Engineer: The target is adenosylcobinamide kinase from Actinomycetota.

Target sequence: MALVVLTGGARSGKSGAAARLAAERGRHVVVAVAGVAAGDEEMAARIARHRRERPVDWATCEVIGRAPDEWLGSVQASDVLLLDCLGTLVTDLLWGAGSEPATEADADKTVRALIDALIAREGDTIIVTNEVGSGVVPVSRAGRLFRDVLGRANARLVSAADAAYLVVCGRCIDISVAPVDPVWPTER

Starting binder: SEEKRRLLAIMMTLFYQYLANGDEEALRELIDIGKEDLGVEMEENEDPEKYVFRAFATIRKQMNQ

Computed backbone of the complex, before any changes:
């Protein structure tokens, strides 16, 4: 079994790359959809393209508004789980019940429980997430909390992953082979 | 209900776009959904994010009926 993480910016091609990876595995795929069709034409077209790229026999699991242990329990160990995307799911976990986390530690605890469950899952897992920290600094508490919590979640996932990719312009850069620590160049 | 779950997913996607990208238009669309689809009135001088949390609480109640 393998855990693979794909991160990148909007329209980087990460969802398509994740879908192609899932298809290459040759097993039954369950797509955990964390963001159903929005009202704007661009979001609807993106969802339609994903449906065309997926085999007809793939299952979908809508996860917004559901407890993680509930929907994770419905996915078989023999299934390839494709979660798209972690960012929207984290937003639901932190704010979807209509209240905000009392502390950053509470928010971290909630998200860490999900991350640990994904890491511990017996079965092939592909997680599509967002690169955070390269945009405009959020002015709101919720925005700063989201960036910090998701950033830590991504780092935890990548540290545990068997492979991790940064997707840029439709290309996958394997960041799992990159060193955790920089080193001084060798002196002559 | 399935219709309410889909609406919640749309609302969550918009809030995510606002949080991740600073997309003020997404926040405005989310507030419009709260007003028009859920009947949640926005109070004078209310913080938009606090309004959104009230809208999330409202749709979650409706889903449990």
């Amino acid at each position: 079994m393998a855990l693979v993480v794909l991160t990148g910016g909007a329209r980087s091609g990460k969802s398509g790359a994740a879908a192609r990876l899932a298809a290459e595995r040759g097993r039954h795929v369950v797509v955990a959809v964390a963001g159903v069709a929005a009202g704007d034409e661009e979001m609807a077209a993106r969802i339609a393209r994903h449906r065309r790229e997926r085999p007809v026999d793939w299952a979908t699991c809508e996860v917004i508004g559901r407890a993680p242990d509930e929907w994770l329990g419905s996915v078989q160990a023999s299934d390839v789980l494709l979660l798209d995307c972690l960012g929207t799911l984290v937003t639901d976990l932190l704010w979807g019940a209509g209240s905000e986390p009392a502390t950053e530690a509470d928010a971290d605890k909630t998200v860490r429980a999900l991350i640990d469950a994904l890491i511990a899952r017996e079965g092939d897992t592909i997680i599509v997430t967002n690169e955070v920290g390269s945009g405009v600094v959020p002015v709101s508490r919720a925005g700063r909390l989201f960036r910090d919590v998701l950033g830590r979640a991504n780092a935890r996932l990548v540290s545990a992953a068997d492979a991790a990719y940064l997707v840029v312009c439709g290309r996958c850069i394997d960041i799992s082979v990159a060193p955790v620590d920089p080193v001084w160049p060798t002196e002559r | 209900s399935e219709e309410k779950r889909r609406l919640l997913a749309i609302m969550m996607t918009l809030f995510y776009q606002y949080l991740a990208n600073g997309d003020e238009e997404a926040l405005r669309e989310l507030i419009d959904i709260g007003k028009e689809d859920l009947g949640v009135e926005m109070e004078e001088n209310e913080d938009p994010e606090k309004y959104v949390f009230r809208a999330f609480a409202t749709i979650r109640k409706q889903m449990n009926q």

Analyst: All structures and outcomes here come from prediction, with no affinity measured.

Engineer: What does p.Tyr16Leu + p.Arg60Leu do to the binder?

Analyst: Predicted affinity falls sharply, and the binder can no longer be placed reliably. Tyr16, on helix 1, lay against target Gly87, Thr88 and Phe146 and hydrogen-bonded to Asn130. Arg60, on helix 3, bonded to the target's Gly96 backbone. Leucine's side chain can make neither bond, so either loss could matter.

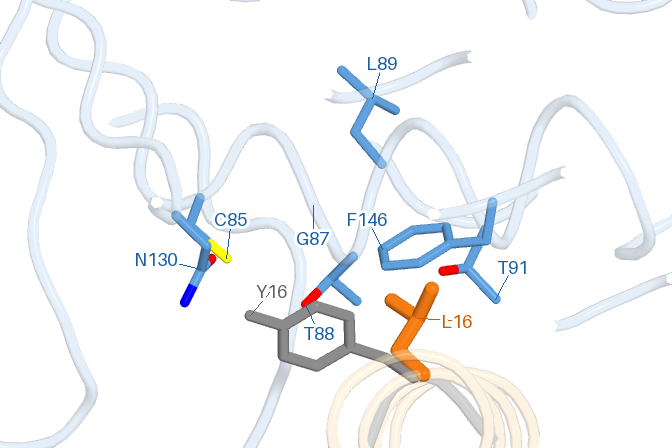
Binder p.Tyr16Leu, overlaid on the earlier pose near target Thr88, Asn130 and Phe146, with the old side chain gray, the new orange and target residues blue. Here and below, any dashes link polar atoms that lie close in one sampled model; the text goes by what most predictions agree on, which may be fewer bonds.

Engineer: And p.Ile10Asn + p.Arg60Met?

Analyst: The modelled interaction gets much weaker. Asn10 only grazes target Val36, which isoleucine covered, and Met60 cannot hydrogen-bond to the target's Gly96 backbone. Both trials remove Arg60, which suggests it matters, though neither isolates it.

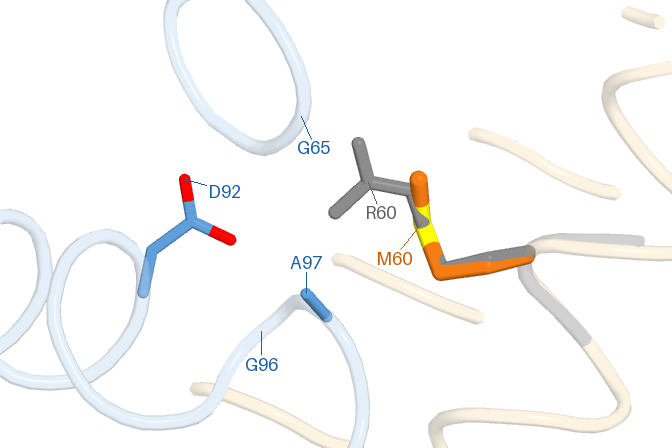
Binder p.Arg60Met near target Gly96 and Ala97.

Engineer: What about p.Tyr16His + p.Phe53Tyr?

Analyst: The predicted effect is positive, and both edits enter the working design. His16 loses the bond to target Asn130 but keeps a ring against Phe146 and adds Thr91. Tyr53, on helix 3, retains phenylalanine's contacts and gains a hydrogen bond to target Trp95. Either could be responsible.

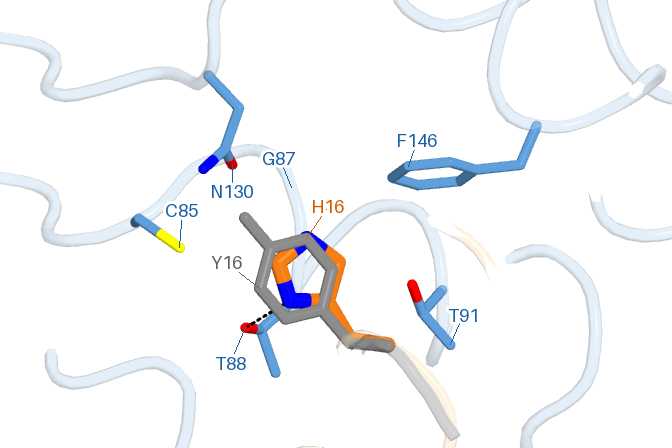
Binder p.Tyr16His among target Gly87, Thr88, Thr91 and Phe146.

Engineer: How does p.Ala9Val + p.Ala57Lys fare?

Analyst: It is predicted to be tolerated, without gain, so the working design stays. Val9 adds target Gly35 to alanine's Ile64 contact, and Lys57 reaches target Gly98. These extra glycine contacts seem to count for little.

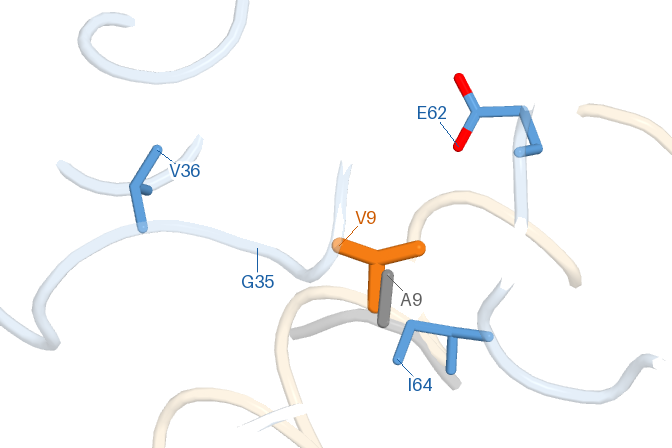
Binder p.Ala9Val beside target Gly35 and Ile64.

Engineer: Next is p.Met12Ile + p.Tyr53Arg.

Analyst: Predicted affinity rises, and both edits are carried forward. Ile12 meets the same target residues as methionine, Ile64, Thr88, Thr91 and Asp92, perhaps benefiting from its lower flexibility. Arg53 gives up target Trp95 but forms a salt bridge with Glu100.

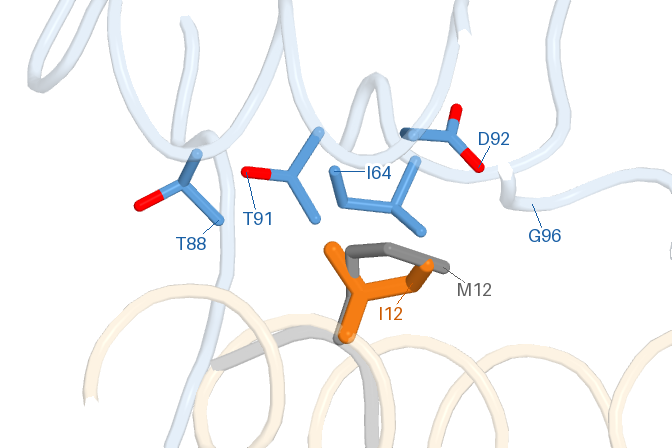
Binder p.Met12Ile against target Ile64, Thr88, Thr91 and Asp92.

Engineer: What happens with p.Ala9Leu + p.Arg53Gln?

Analyst: The modelled interaction gets weaker, so neither is kept. Gln53 reduces the salt bridge with target Glu100 to a neutral hydrogen bond. Leu9 spreads onto target Gly35 and Val36, while binder Thr13 loses its bond to the Val36 backbone, possibly through crowding.

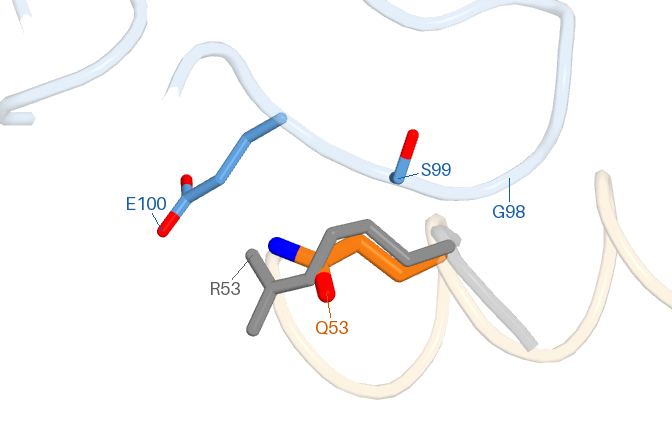
Binder p.Arg53Gln beside target Gly98, Ser99 and Glu100.

Engineer: And p.Ala20Asp + p.Glu49Asp?

Analyst: The pair is predicted to destabilize the complex and is dropped. Asp49, a carbon shorter than glutamate, loses the hydrogen bond to target Ser140. Asp20 gains one to target Asn130, but placing a charge against Phe146 may be costly.

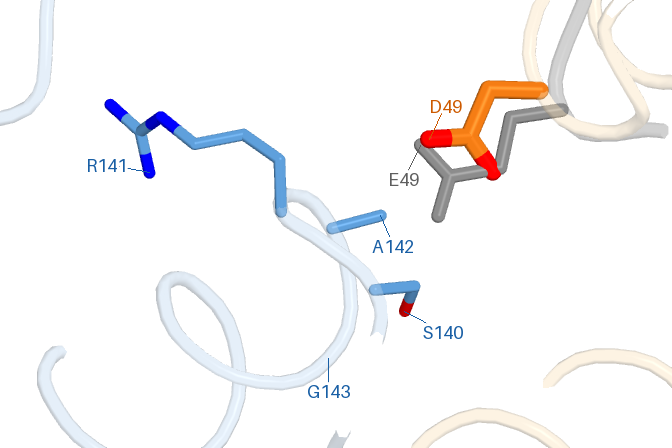
Binder p.Glu49Asp near target Ser140, Arg141 and Ala142.

Engineer: What follows from p.Arg5Ile + p.Leu19Phe?

Analyst: The predicted effect is strongly negative. Ile5 loses contact with target Arg66, though it also removes a like-charge pairing. Leu19 fitted against target Trp95, Ala142 and Phe146. The bulkier Phe19 shifts toward Thr91 and Gly143, and binder Phe15 loses its own Thr91 contact, suggesting crowding. Both edits are discarded.

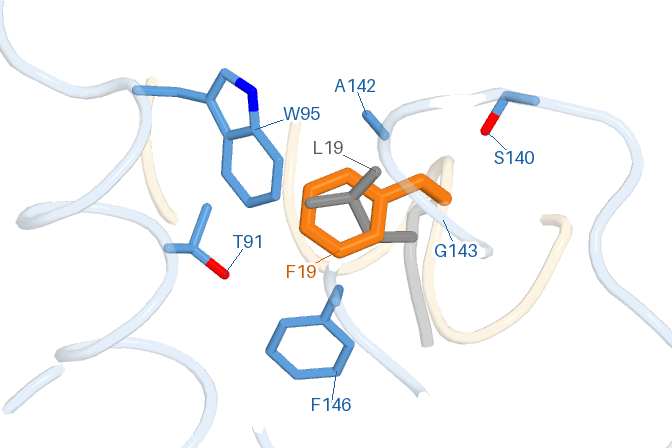
Binder p.Leu19Phe among target Thr91, Trp95, Gly143 and Phe146.

Engineer: How about p.Ala9Tyr + p.Phe56Gln?

Analyst: Predicted affinity drops steeply, leaving the working design as it was. Tyr9 reaches target Val33 and bonds to the Val63 backbone, while Gln56 loses phenylalanine's contact with target Trp95. An oversized ring at 9 or a polar group at 56 could outweigh the new bond.

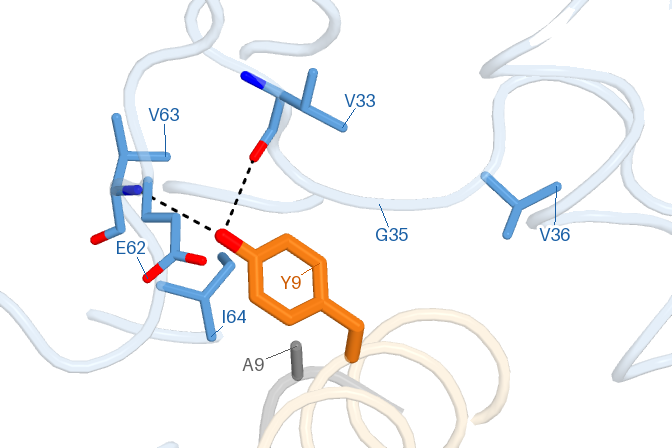
Binder p.Ala9Tyr near target Val33, Val63 and Ile64.

Engineer: What does p.Leu8His + p.Ile10Glu give?

Analyst: It is predicted to be advantageous, and both edits join the working design. His8 trades leucine's contact with target Ile64 for a hydrogen bond to the Gly96 backbone. Glu10 largely leaves target Val36, while binder His16 now bonds to target Thr88 and Asn130. The new bonds may explain the gain. Evidently position 10 need not be hydrophobic, which points further toward Arg60 in the second trial.

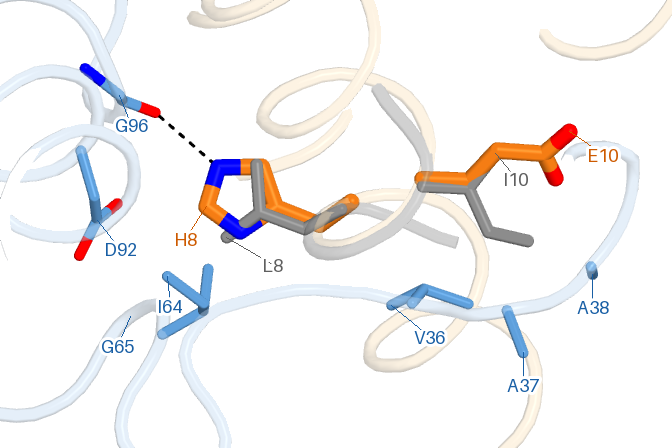
Binder p.Leu8His + p.Ile10Glu near target Val36, Ala38, Ile64 and Gly96.

Engineer: And p.Asn21Tyr + p.Ala57Lys?

Analyst: Predicted affinity holds level, so neither is adopted. Asn21 had no lasting contact, whereas Tyr21 touches target Ala10 and hydrogen-bonds to Asn130. Lys57 again reaches target Gly98. The contacts don't explain why these additions bring no benefit.

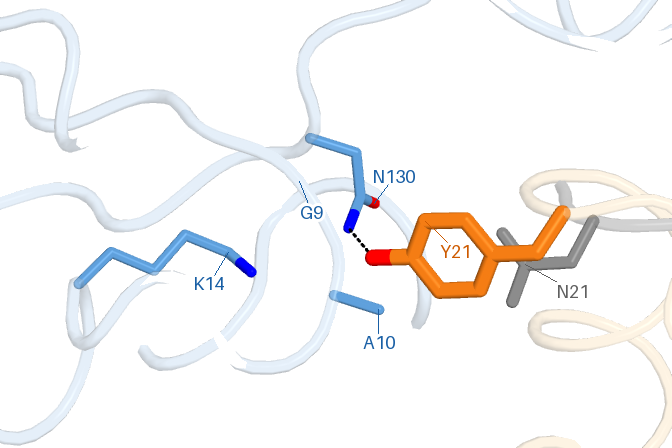
Binder p.Asn21Tyr near target Ala10 and Asn130.

Engineer: What about p.Arg53Tyr + p.Ala57Lys?

Analyst: The predicted effect is neutral, and the working design stands. Tyr53 gives up the salt bridge with target Glu100 but regains Trp95, apparently an even exchange, and Lys57 meets target Gly98 as before.

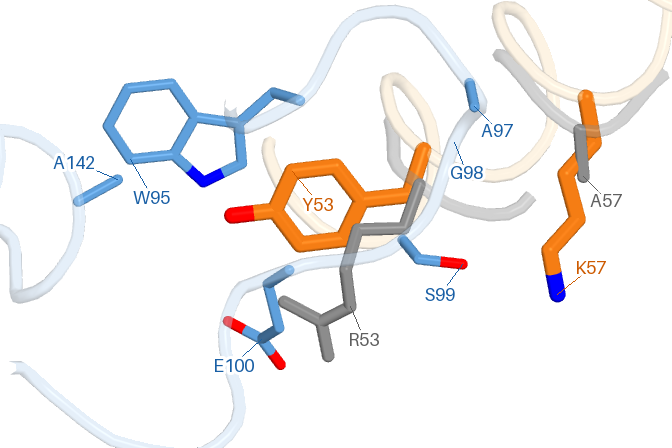
Binder p.Arg53Tyr + p.Ala57Lys along target Trp95, Gly98 and Glu100.

Engineer: And p.Glu29Arg + p.Arg53Tyr?

Analyst: The modelled interaction is essentially unchanged, so Arg53 stays. Arg29, on helix 2, merely brushes target Ala38 and Gly39, while Tyr53 hydrogen-bonds to target Trp95. With tyrosine twice matching arginine, Ile12 may have driven the earlier gain, though it is never tested alone.

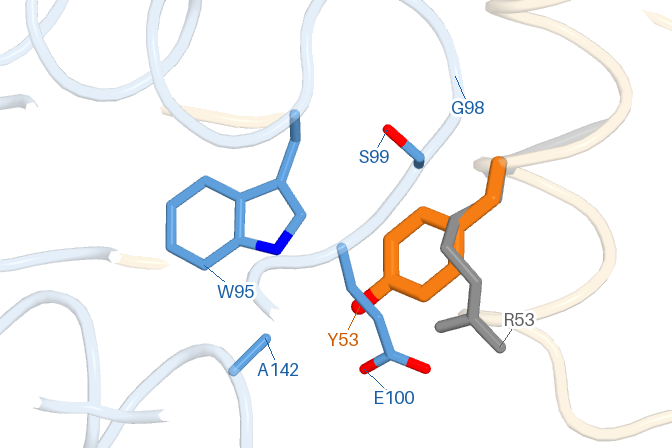
Binder p.Arg53Tyr between target Trp95 and Glu100.

Engineer: How does p.Arg6Met + p.Leu19Phe turn out?

Analyst: It is predicted to be damaging and is set aside. Position 6 loses only a faint contact with target Val36. Phe19 again extends to target Thr91 and Gly143, while binder His16 loses its bond to Thr88 and binder Ala20 leaves Phe146. Both setbacks involving Phe19 suggest that leucine fits this pocket better.

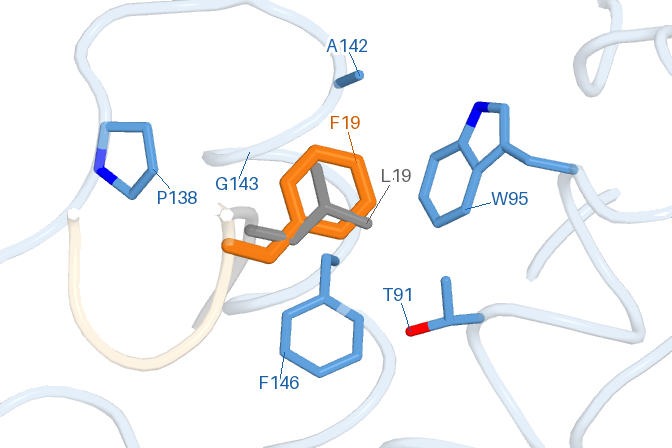
Binder p.Leu19Phe against target Thr91, Trp95, Ala142 and Phe146.

Engineer: What about p.Glu10Tyr + p.Phe56Val?

Analyst: Predicted affinity is about the same, and neither is kept. Tyr10 settles against target Ala38, and Val56 keeps target Gly96 while adding Gly98, so a ring seems unnecessary at 56. Binder Arg6 gains a salt bridge with target Asp40, perhaps offsetting hydrogen bonds lost by binder His16 and Arg60.

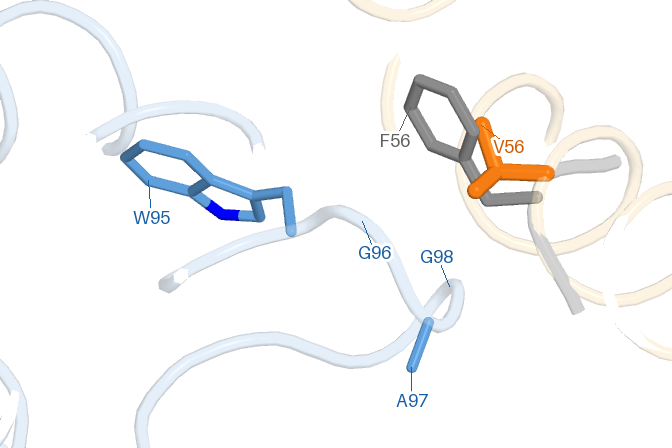
Binder p.Phe56Val beside target Gly96 and Gly98.

Engineer: Which design is best overall?

Analyst: The one carrying p.Leu8His + p.Ile10Glu + p.Met12Ile + p.Tyr16His + p.Phe53Arg. Its modelled interaction is far stronger than the starting binder's, and its interface is predicted with confidence.

Final binder: SEEKRRLHAEMITLFHQYLANGDEEALRELIDIGKEDLGVEMEENEDPEKYVRRAFATIRKQMNQ

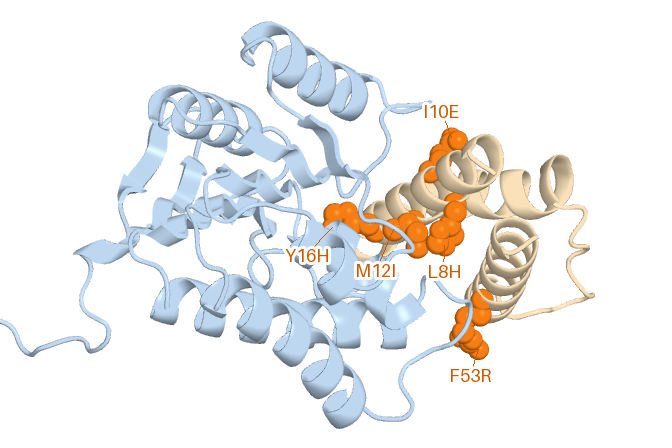
The final complex, with the target pale blue, the binder pale orange and side chains that differ from the start as orange spheres.

Engineer: So what does this target want from a binder?

Analyst: The predictions favor a closely fitted hydrophobic face on helix 1, with Ile12 against target Ile64 and Thr91, Phe15 against Trp95, and Leu19 between Trp95 and Phe146. At binder position 16 they favor a ring that can hydrogen-bond, such as histidine reaching target Thr88 and Asn130.

Around that core, they favor polar side chains with the right reach: binder His8 and Arg60 to the target's Gly96 backbone, Thr13 to the Val36 backbone, and Glu49 to Ser140. Binder position 53 accepts arginine for target Glu100 or tyrosine for Trp95. Position 9 seems best kept small and 56 nonpolar, while 10 is permissive.

Because every edit came with a partner, the cautions are inferences. The predictions argue against leucine at 16, phenylalanine at 19, bulk at 9, aspartate at 20 or 49, glutamine at 53 or 56, and a nonpolar replacement for Arg60.